Client: The target is a peptidase M10 metallopeptidase domain-containing protein from the Parcubacteria group: MRWGGSTRYSTQWNAGISTWNALGRISIAPDTIWTYEDLRVSDVSIPDSGWSGRYRNSVGADTLQLNIFYMNRVTSARKQNIITHELGHALGLAHSISGNIMYASPITQTSLGTQDVSDYNYLWGI

The starting design is a 63-residue minibinder: VSHYTLSQRFVQIASLAKKLFKKLLEEAVERGEISEETAFELKEAFIEFLYRALELIEREERR

Backbone model:
């Protein structure tokens, strides 16, 4: 999966990428002039949006927006959790159960849970 | 619920299918089964198909 764009949350962004890349079935890497961009990350500032991060599917490049209005009010661990969670959606994973990055409710977990790994391996184990 | 439009459901599948196909092609290049040039051309053809398919689905939805 090739990504482009930029975010001010580069530490948490790189940590989220490394977390999923440790599983090794699909690589998350920066886009190049010789590759197709799959995911574009951007920072937005939208008060009252109700969301800190948002992933949207596309036939072209998918989008991952990080809302600085909410992101600037949370801990580094929460930022990393949000980014890692949205990257999980970009990899095709749906919401999951408690104890996993893909849990739908707000948490500060930054490492993959058992269900995150199982769902990833099911999808990318081709 | 299961009330996403056909075009919305298509986009969800297409986004994932594109990534799976690119992974398959990258592995085939590493195995020497196809060239990097062939893999690039196949990726482009697949994306063109997906846009065309989405256009046709959206046309039906506007009826």
């Amino acid at each position: 999966m090739r990504w482009g764009g930029s975010t001010r949350y580069s530490t948490q962004w790189n940590a989220g990428i490394s977390t999923w890349n440790a599983l090794g079935r699909i690589s998350i890497a920066p886009d190049t002039i010789w590759t197709y961009e799959d995911l574009r990350v951007s920072d937005v500032s939208i008060p009252d949006s109700g969301w800190s991060g948002r992933y949207r599917n596309s036939v072209g490049a998918d989008t991952l927006q990080l809302n600085i209005f909410y992101m600037n009010r949370v801990t580094s661990a929460r930022k990393q959790n949000i980014i890692t969670h949205e990257l999980g959606h970009a990899l095709g994973l749906a919401h999951s159960i408690s104890g996993n990055i893909m849990y739908a409710s707000p948490i500060t977990q930054t490492s993959l849970g058992t269900q995150d790994v199982s769902d990833y391996n099911y999808l990318w184990g081709i | 619920v299961s009330h996403y439009t056909l075009s919305q459901r298509f986009v969800q599948i297409a986004s994932l299918a594109k990534k799976l196909f690119k992974k398959l092609l990258e592995e085939a290049v590493e195995r020497g089964e196809i060239s990097e040039e062939t893999a690039f051309e196949l990726k482009e053809a697949f994306i063109e198909f997906l846009y065309r398919a989405l256009e046709l689905i959206e046309r039906e939805e506007r009826r």

How does it sit?

Consultant: Its first helix lies across the target's Asn57 to Gly60 loop and reaches target Asp38, Asp62 and Trp124. Its second helix rests against target Tyr36 and Val59. Every structure and outcome here reflects a prediction of the interface, not a laboratory measurement.

Client: Binder Lys19 forms a salt bridge with target Asp62 and hydrogen bonds with target Tyr55 and the Ala90 backbone. Binder Ile47 touches target Tyr36. What does K19E/I47V do?

Consultant: Predicted affinity decreases sharply, and no reliable binding arrangement emerges. Putting a negative charge near target Asp38 and Asp62 is the likely problem, although the swaps are not separated here.

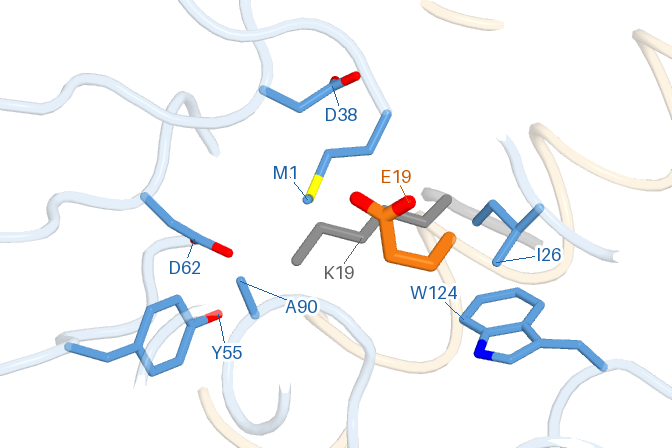
K19E, with the old side chain gray, the new one orange, and target residues including Asp38, Tyr55 and Asp62 blue. Dashes in these pictures mark polar contacts in a single prediction; the text counts only contacts that most of the models share.

Client: What about L20R/F40R? Binder Leu20 lies against target Trp124, and binder Phe40 against target Tyr36.

Consultant: The pair is expected to help, and this design becomes the parent sequence for further swaps. Arg20 keeps the tryptophan contact and adds a hydrogen bond to the target's Leu123 backbone, a plausible source of the gain. Arg40 only grazes Tyr36.

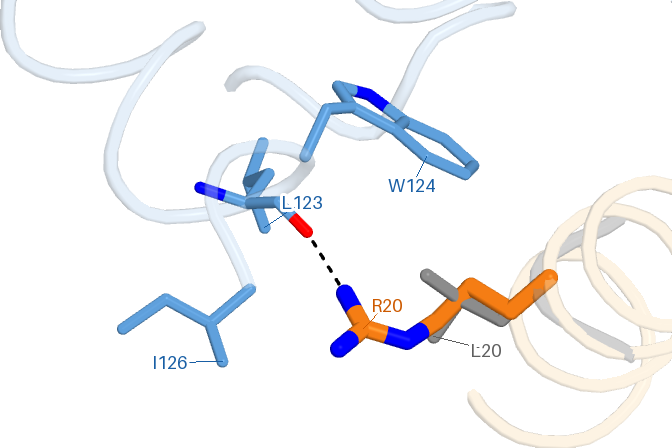
L20R beside target Leu123 and Trp124.

Client: Binder Lys18 hydrogen bonds to the backbone of target Val59 and Gly60. How does K18R fare?

Consultant: Computed binding goes up, and the swap is kept. Arg18 retains those bonds, adds others to the target backbone at Asp38 and Ser58, and forms salt bridges with target Asp38 and Asp62. Its broad guanidinium group probably reaches more acceptors than lysine's amine can.

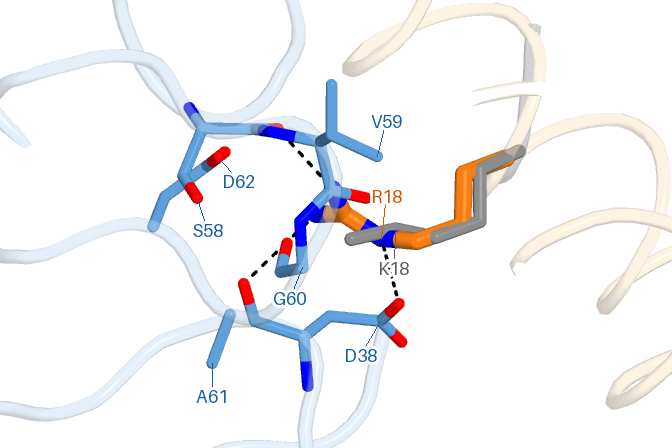
K18R among target Asp38, Ser58, Val59, Gly60 and Asp62.

Client: And K19Y? Besides its polar bonds, binder Lys19 fits against target Met1 and Asp38.

Consultant: It brings a large predicted loss, with no dependable placement on the target. A bulky, neutral ring probably fits poorly here, and it cannot replace the salt bridge.

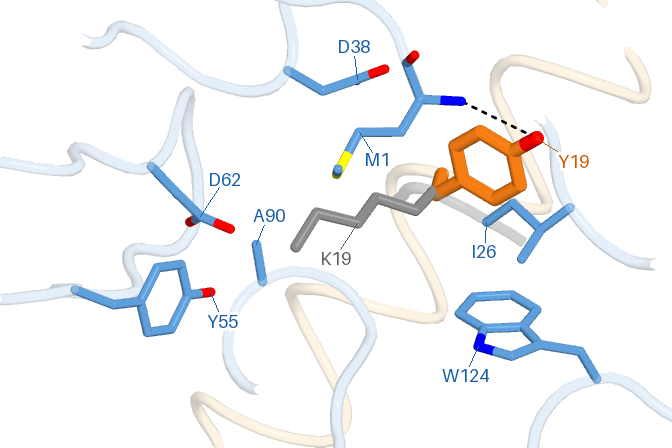
K19Y near target Met1, Asp38, Tyr55 and Asp62.

Client: Binder Arg40 has no lasting target contact in the parent sequence. What happens on reverting it with R40F?

Consultant: Predicted affinity is about the same, so Arg40 stays. Phenylalanine finds no stable partner either, which suggests that L20R supplied the earlier pair's gain.

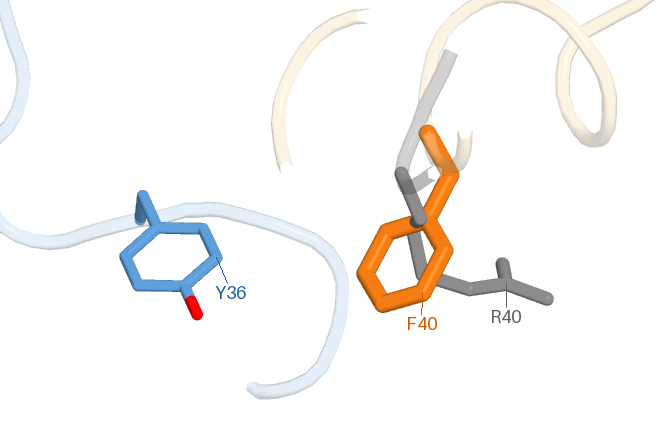
R40F near target Tyr36.

Client: Binder Lys22 makes a salt bridge with target Asp38. What comes of K22L?

Consultant: Predicted affinity increases, and Leu22 joins the parent sequence. It settles against target Tyr36, which binder Arg18 now touches too. Covering that ring may be worth more than the salt bridge, especially as Arg18 already pairs with Asp38.

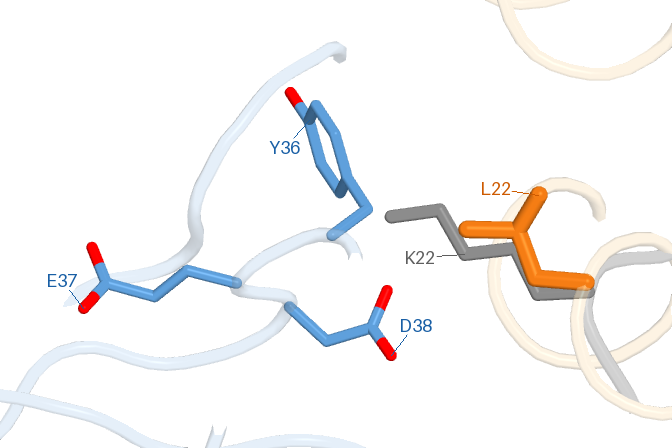
K22L beside target Tyr36 and Asp38.

Client: What about K19Q, at the binder lysine that bonds to target Tyr55, Asp62 and Ala90?

Consultant: Computed binding goes down. Gln19 still touches target Met1 and Asp38 and bonds to the Ala90 backbone, but the Asp62 salt bridge and Tyr55 hydrogen bond disappear. Fitting the space seems insufficient without lysine's charged tip.

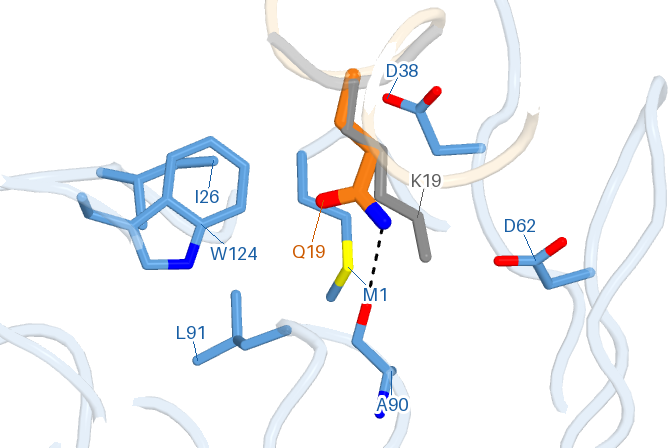
K19Q near target Met1, Asp38, Asp62 and Ala90.

Client: Binder Arg18 links the target's Asp38, Asp62 and loop backbone. How does R18Y compare?

Consultant: It is expected to hurt badly, and the design has no trustworthy bound position. Tyrosine presumably cannot reproduce arginine's charge pairing or spread of hydrogen bonds.

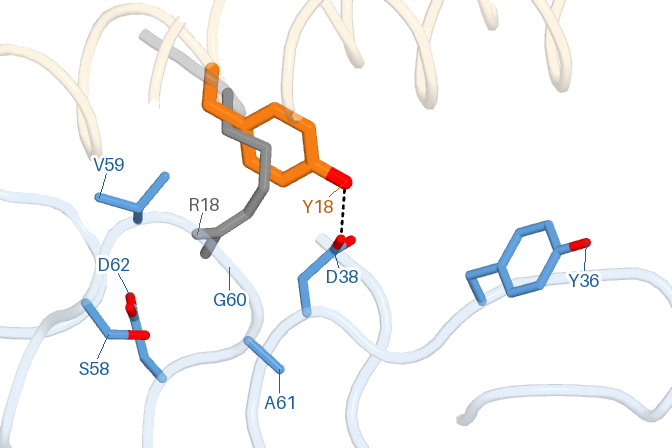
R18Y among target Tyr36, Asp38, Gly60 and Asp62.

Client: Binder Lys43 only brushes target Trp34 and Tyr36. What does K43E do?

Consultant: Computed binding holds roughly level, and the swap is not kept. Glu43 rests on Tyr36, and binder Glu26 gains contact with target Trp34 and Thr35, while binder Ser15 loses target Asn57. The sign of the charge at position 43 appears to matter little.

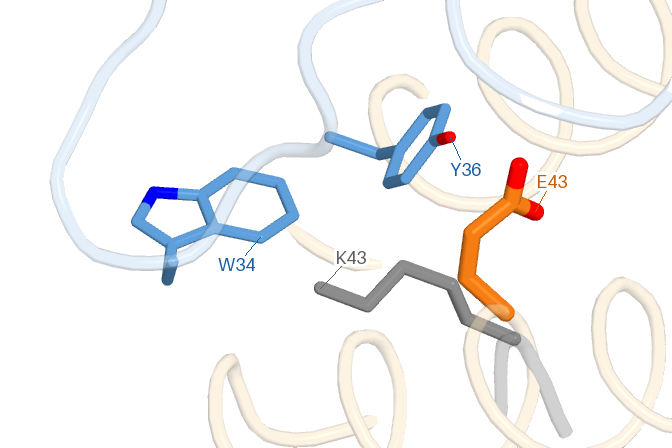
K43E beside target Trp34 and Tyr36.

Client: And Y51F, where binder Tyr51 lies over target Val59 and Gly60?

Consultant: There is no clear predicted change, so Tyr51 remains. Phenylalanine covers the same residues, suggesting that the hydroxyl is dispensable.

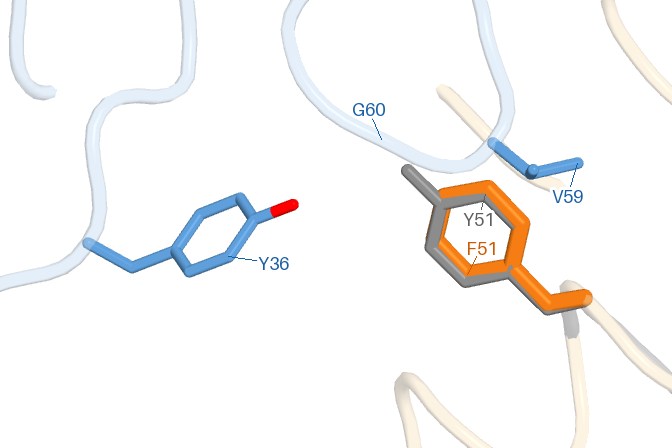
Y51F against target Val59 and Gly60.

Client: L22K/Y51E changes that same ring, along with the binder leucine on target Tyr36. What follows?

Consultant: Predicted affinity decreases steeply. Lys22 regains its salt bridge to target Asp38 and bonds to the Tyr36 backbone, but Glu51 hardly reaches target Val59. Binder Phe10 also loses Val59, and binder Glu26 loses its salt bridge with target Arg2. Stripping nonpolar cover from both patches may explain it, though each swap's share is unknown.

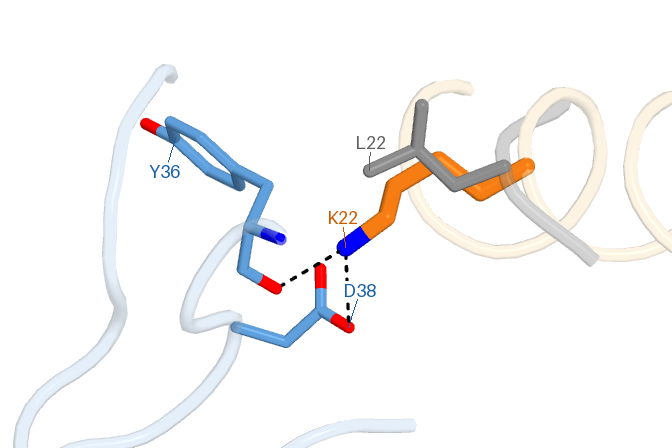
L22K beside target Tyr36 and Asp38.

Client: Binder Val11 touches target Asn57 and Ser58. Does V11I matter?

Consultant: Computed binding is essentially unchanged, and Val11 stays. Isoleucine meets the same residues, so its extra carbon apparently adds nothing useful.

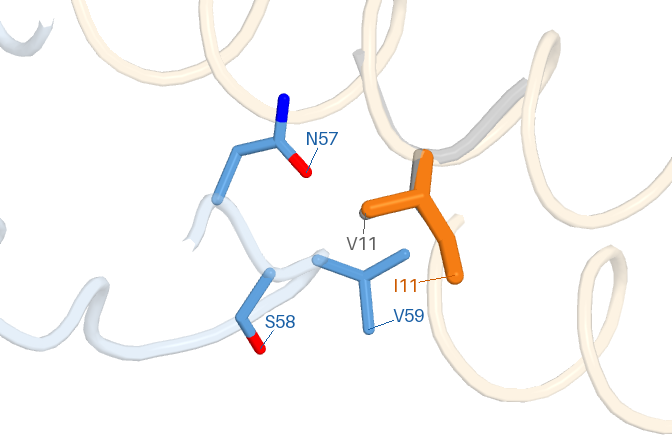
V11I near target Asn57 and Ser58.

Client: What about L16F/L50W? Binder Leu16 contacts target Trp124, and binder Leu50 contacts target Val59.

Consultant: That design shows a large predicted loss. Both rings keep those partners, and Phe16 adds target Leu123, while binder Phe10 loses Val59. Crowding is possible, but the contacts do not explain so large a drop.

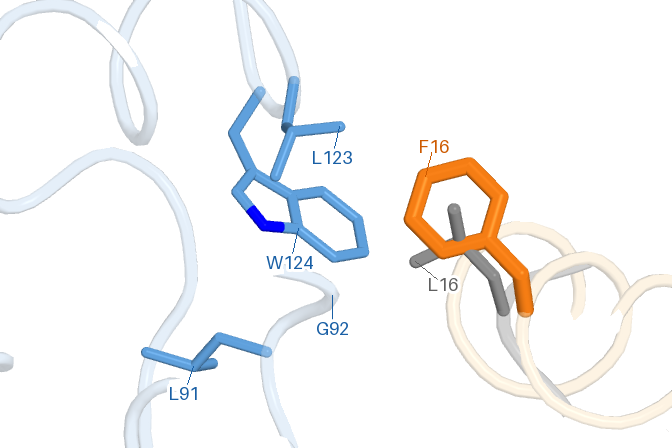
L16F beside target Leu123 and Trp124.

Client: Binder Ser15 hydrogen bonds to target Tyr55 and Asp62, and binder Glu26 pairs with target Arg2. How does S15K/E26Y do?

Consultant: Computed binding goes down a long way, leaving no convincing complex. Lysine may be too long for serine's space, and tyrosine gives up the charge that pairs with Arg2. Either could be responsible.

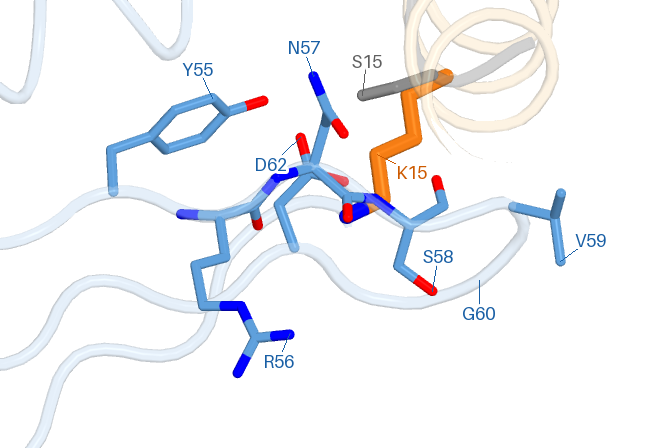
S15K, laid onto the parent sequence's pose, near target Tyr55, Asn57 and Asp62.

Client: Binder Arg18 now touches target Tyr36 as well as the aspartates and loop backbone. What does R18K do in this setting?

Consultant: Predicted affinity decreases greatly. Lys18 keeps Tyr36 and a bond to the target's Gly60 backbone, but the salt bridges and other backbone bonds vanish. Arginine's shape seems to matter beyond its charge.

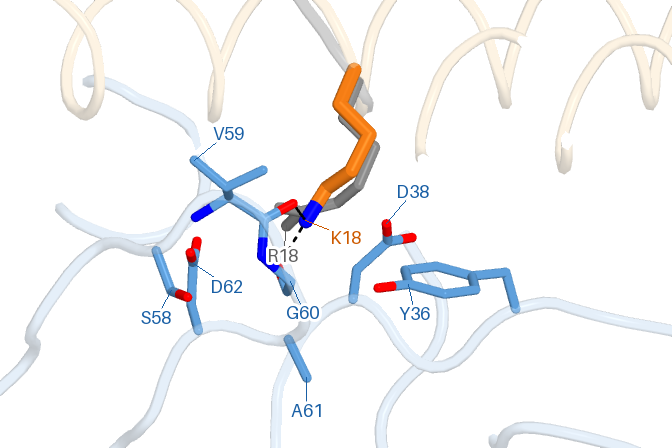
R18K among target Tyr36, Asp38, Gly60 and Asp62.

Client: And R18K/E41R, which also changes binder Glu41, a residue with no regular target partner?

Consultant: This too is expected to hurt heavily. Lys18 holds only the target's Gly60 backbone, and Arg41 makes no lasting contact. Given the previous design, losing Arg18 is probably explanation enough.

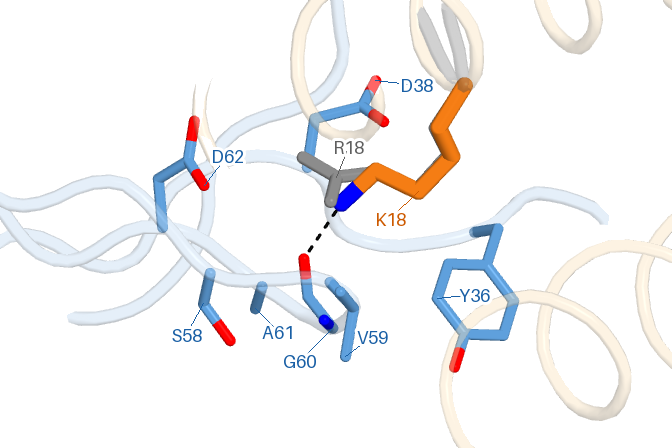
R18K from the paired swap, near target Asp38, Gly60 and Asp62.

Client: Binder Lys43 skims target Trp34 and Tyr36, while binder Ile47 sits against Tyr36. What about K43I/I47V?

Consultant: It gives a predicted gain, and both swaps enter the parent sequence. Ile43 and Val47 both contact Tyr36, plausibly giving the ring a better nonpolar seat. Binder Glu26 also reaches target Trp34 and Thr35, though it did so with K43E without benefit. Neither swap can be credited alone.

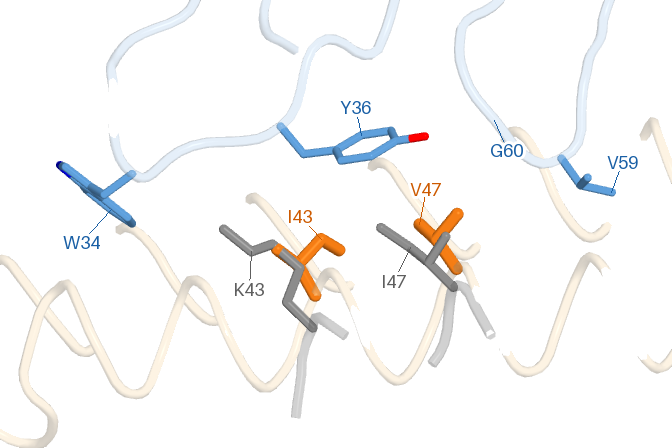
K43I/I47V near target Trp34, Tyr36 and Val59.

Client: What does K19W/E36L do? Binder Lys19 still pairs with target Asp62, and binder Glu36 hydrogen bonds to target Trp34.

Consultant: Computed binding goes down drastically, and the binder's placement becomes uncertain. Leucine's side chain cannot make that hydrogen bond, but the other swaps at position 19 make losing lysine the stronger suspect.

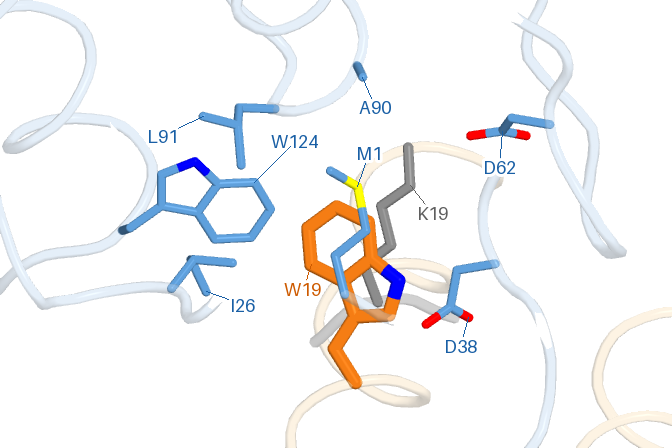
K19W near target Met1, Asp38, Asp62 and Ala90.

Client: Which design comes out best overall?

Consultant: The one carrying K18R/L20R/K22L/F40R/K43I/I47V, whose predicted binding is far better than the starting design's: VSHYTLSQRFVQIASLARKRFLKLLEEAVERGEISEETARELIEAFVEFLYRALELIEREERR

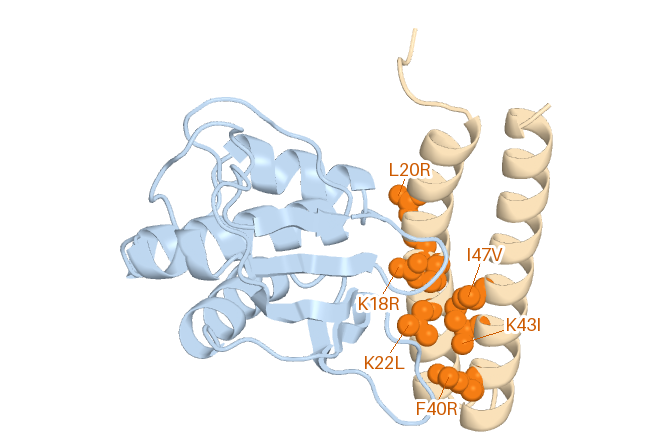
The final complex, with the target pale blue, the binder pale orange and side chains that differ from the start as orange spheres.

Client: What does this target want from a binder?

Consultant: The predictions favor particular positive side chains facing target Asp38 and Asp62. Binder position 18 calls for arginine, which also bonds to the loop backbone, and position 19 for lysine, which also reaches target Tyr55 and Ala90. Every replacement of Arg18 or Lys19 comes with a predicted loss.

Around that charged center, they favor aliphatic residues at binder positions 22, 43 and 47 against target Tyr36, and an aromatic ring at 51 over target Val59 and Gly60. Arginine at binder position 20 appears to suit target Leu123 and Trp124. Positions 11 and 40 tolerate the alternatives tried.

They argue against neutral, acidic or aromatic replacements for Lys19, and against lysine or tyrosine at 18. More tentatively, because the evidence comes from paired swaps, they favor keeping binder Ser15 and Glu26, and avoiding large rings at 16 and 50 or an acid at 51.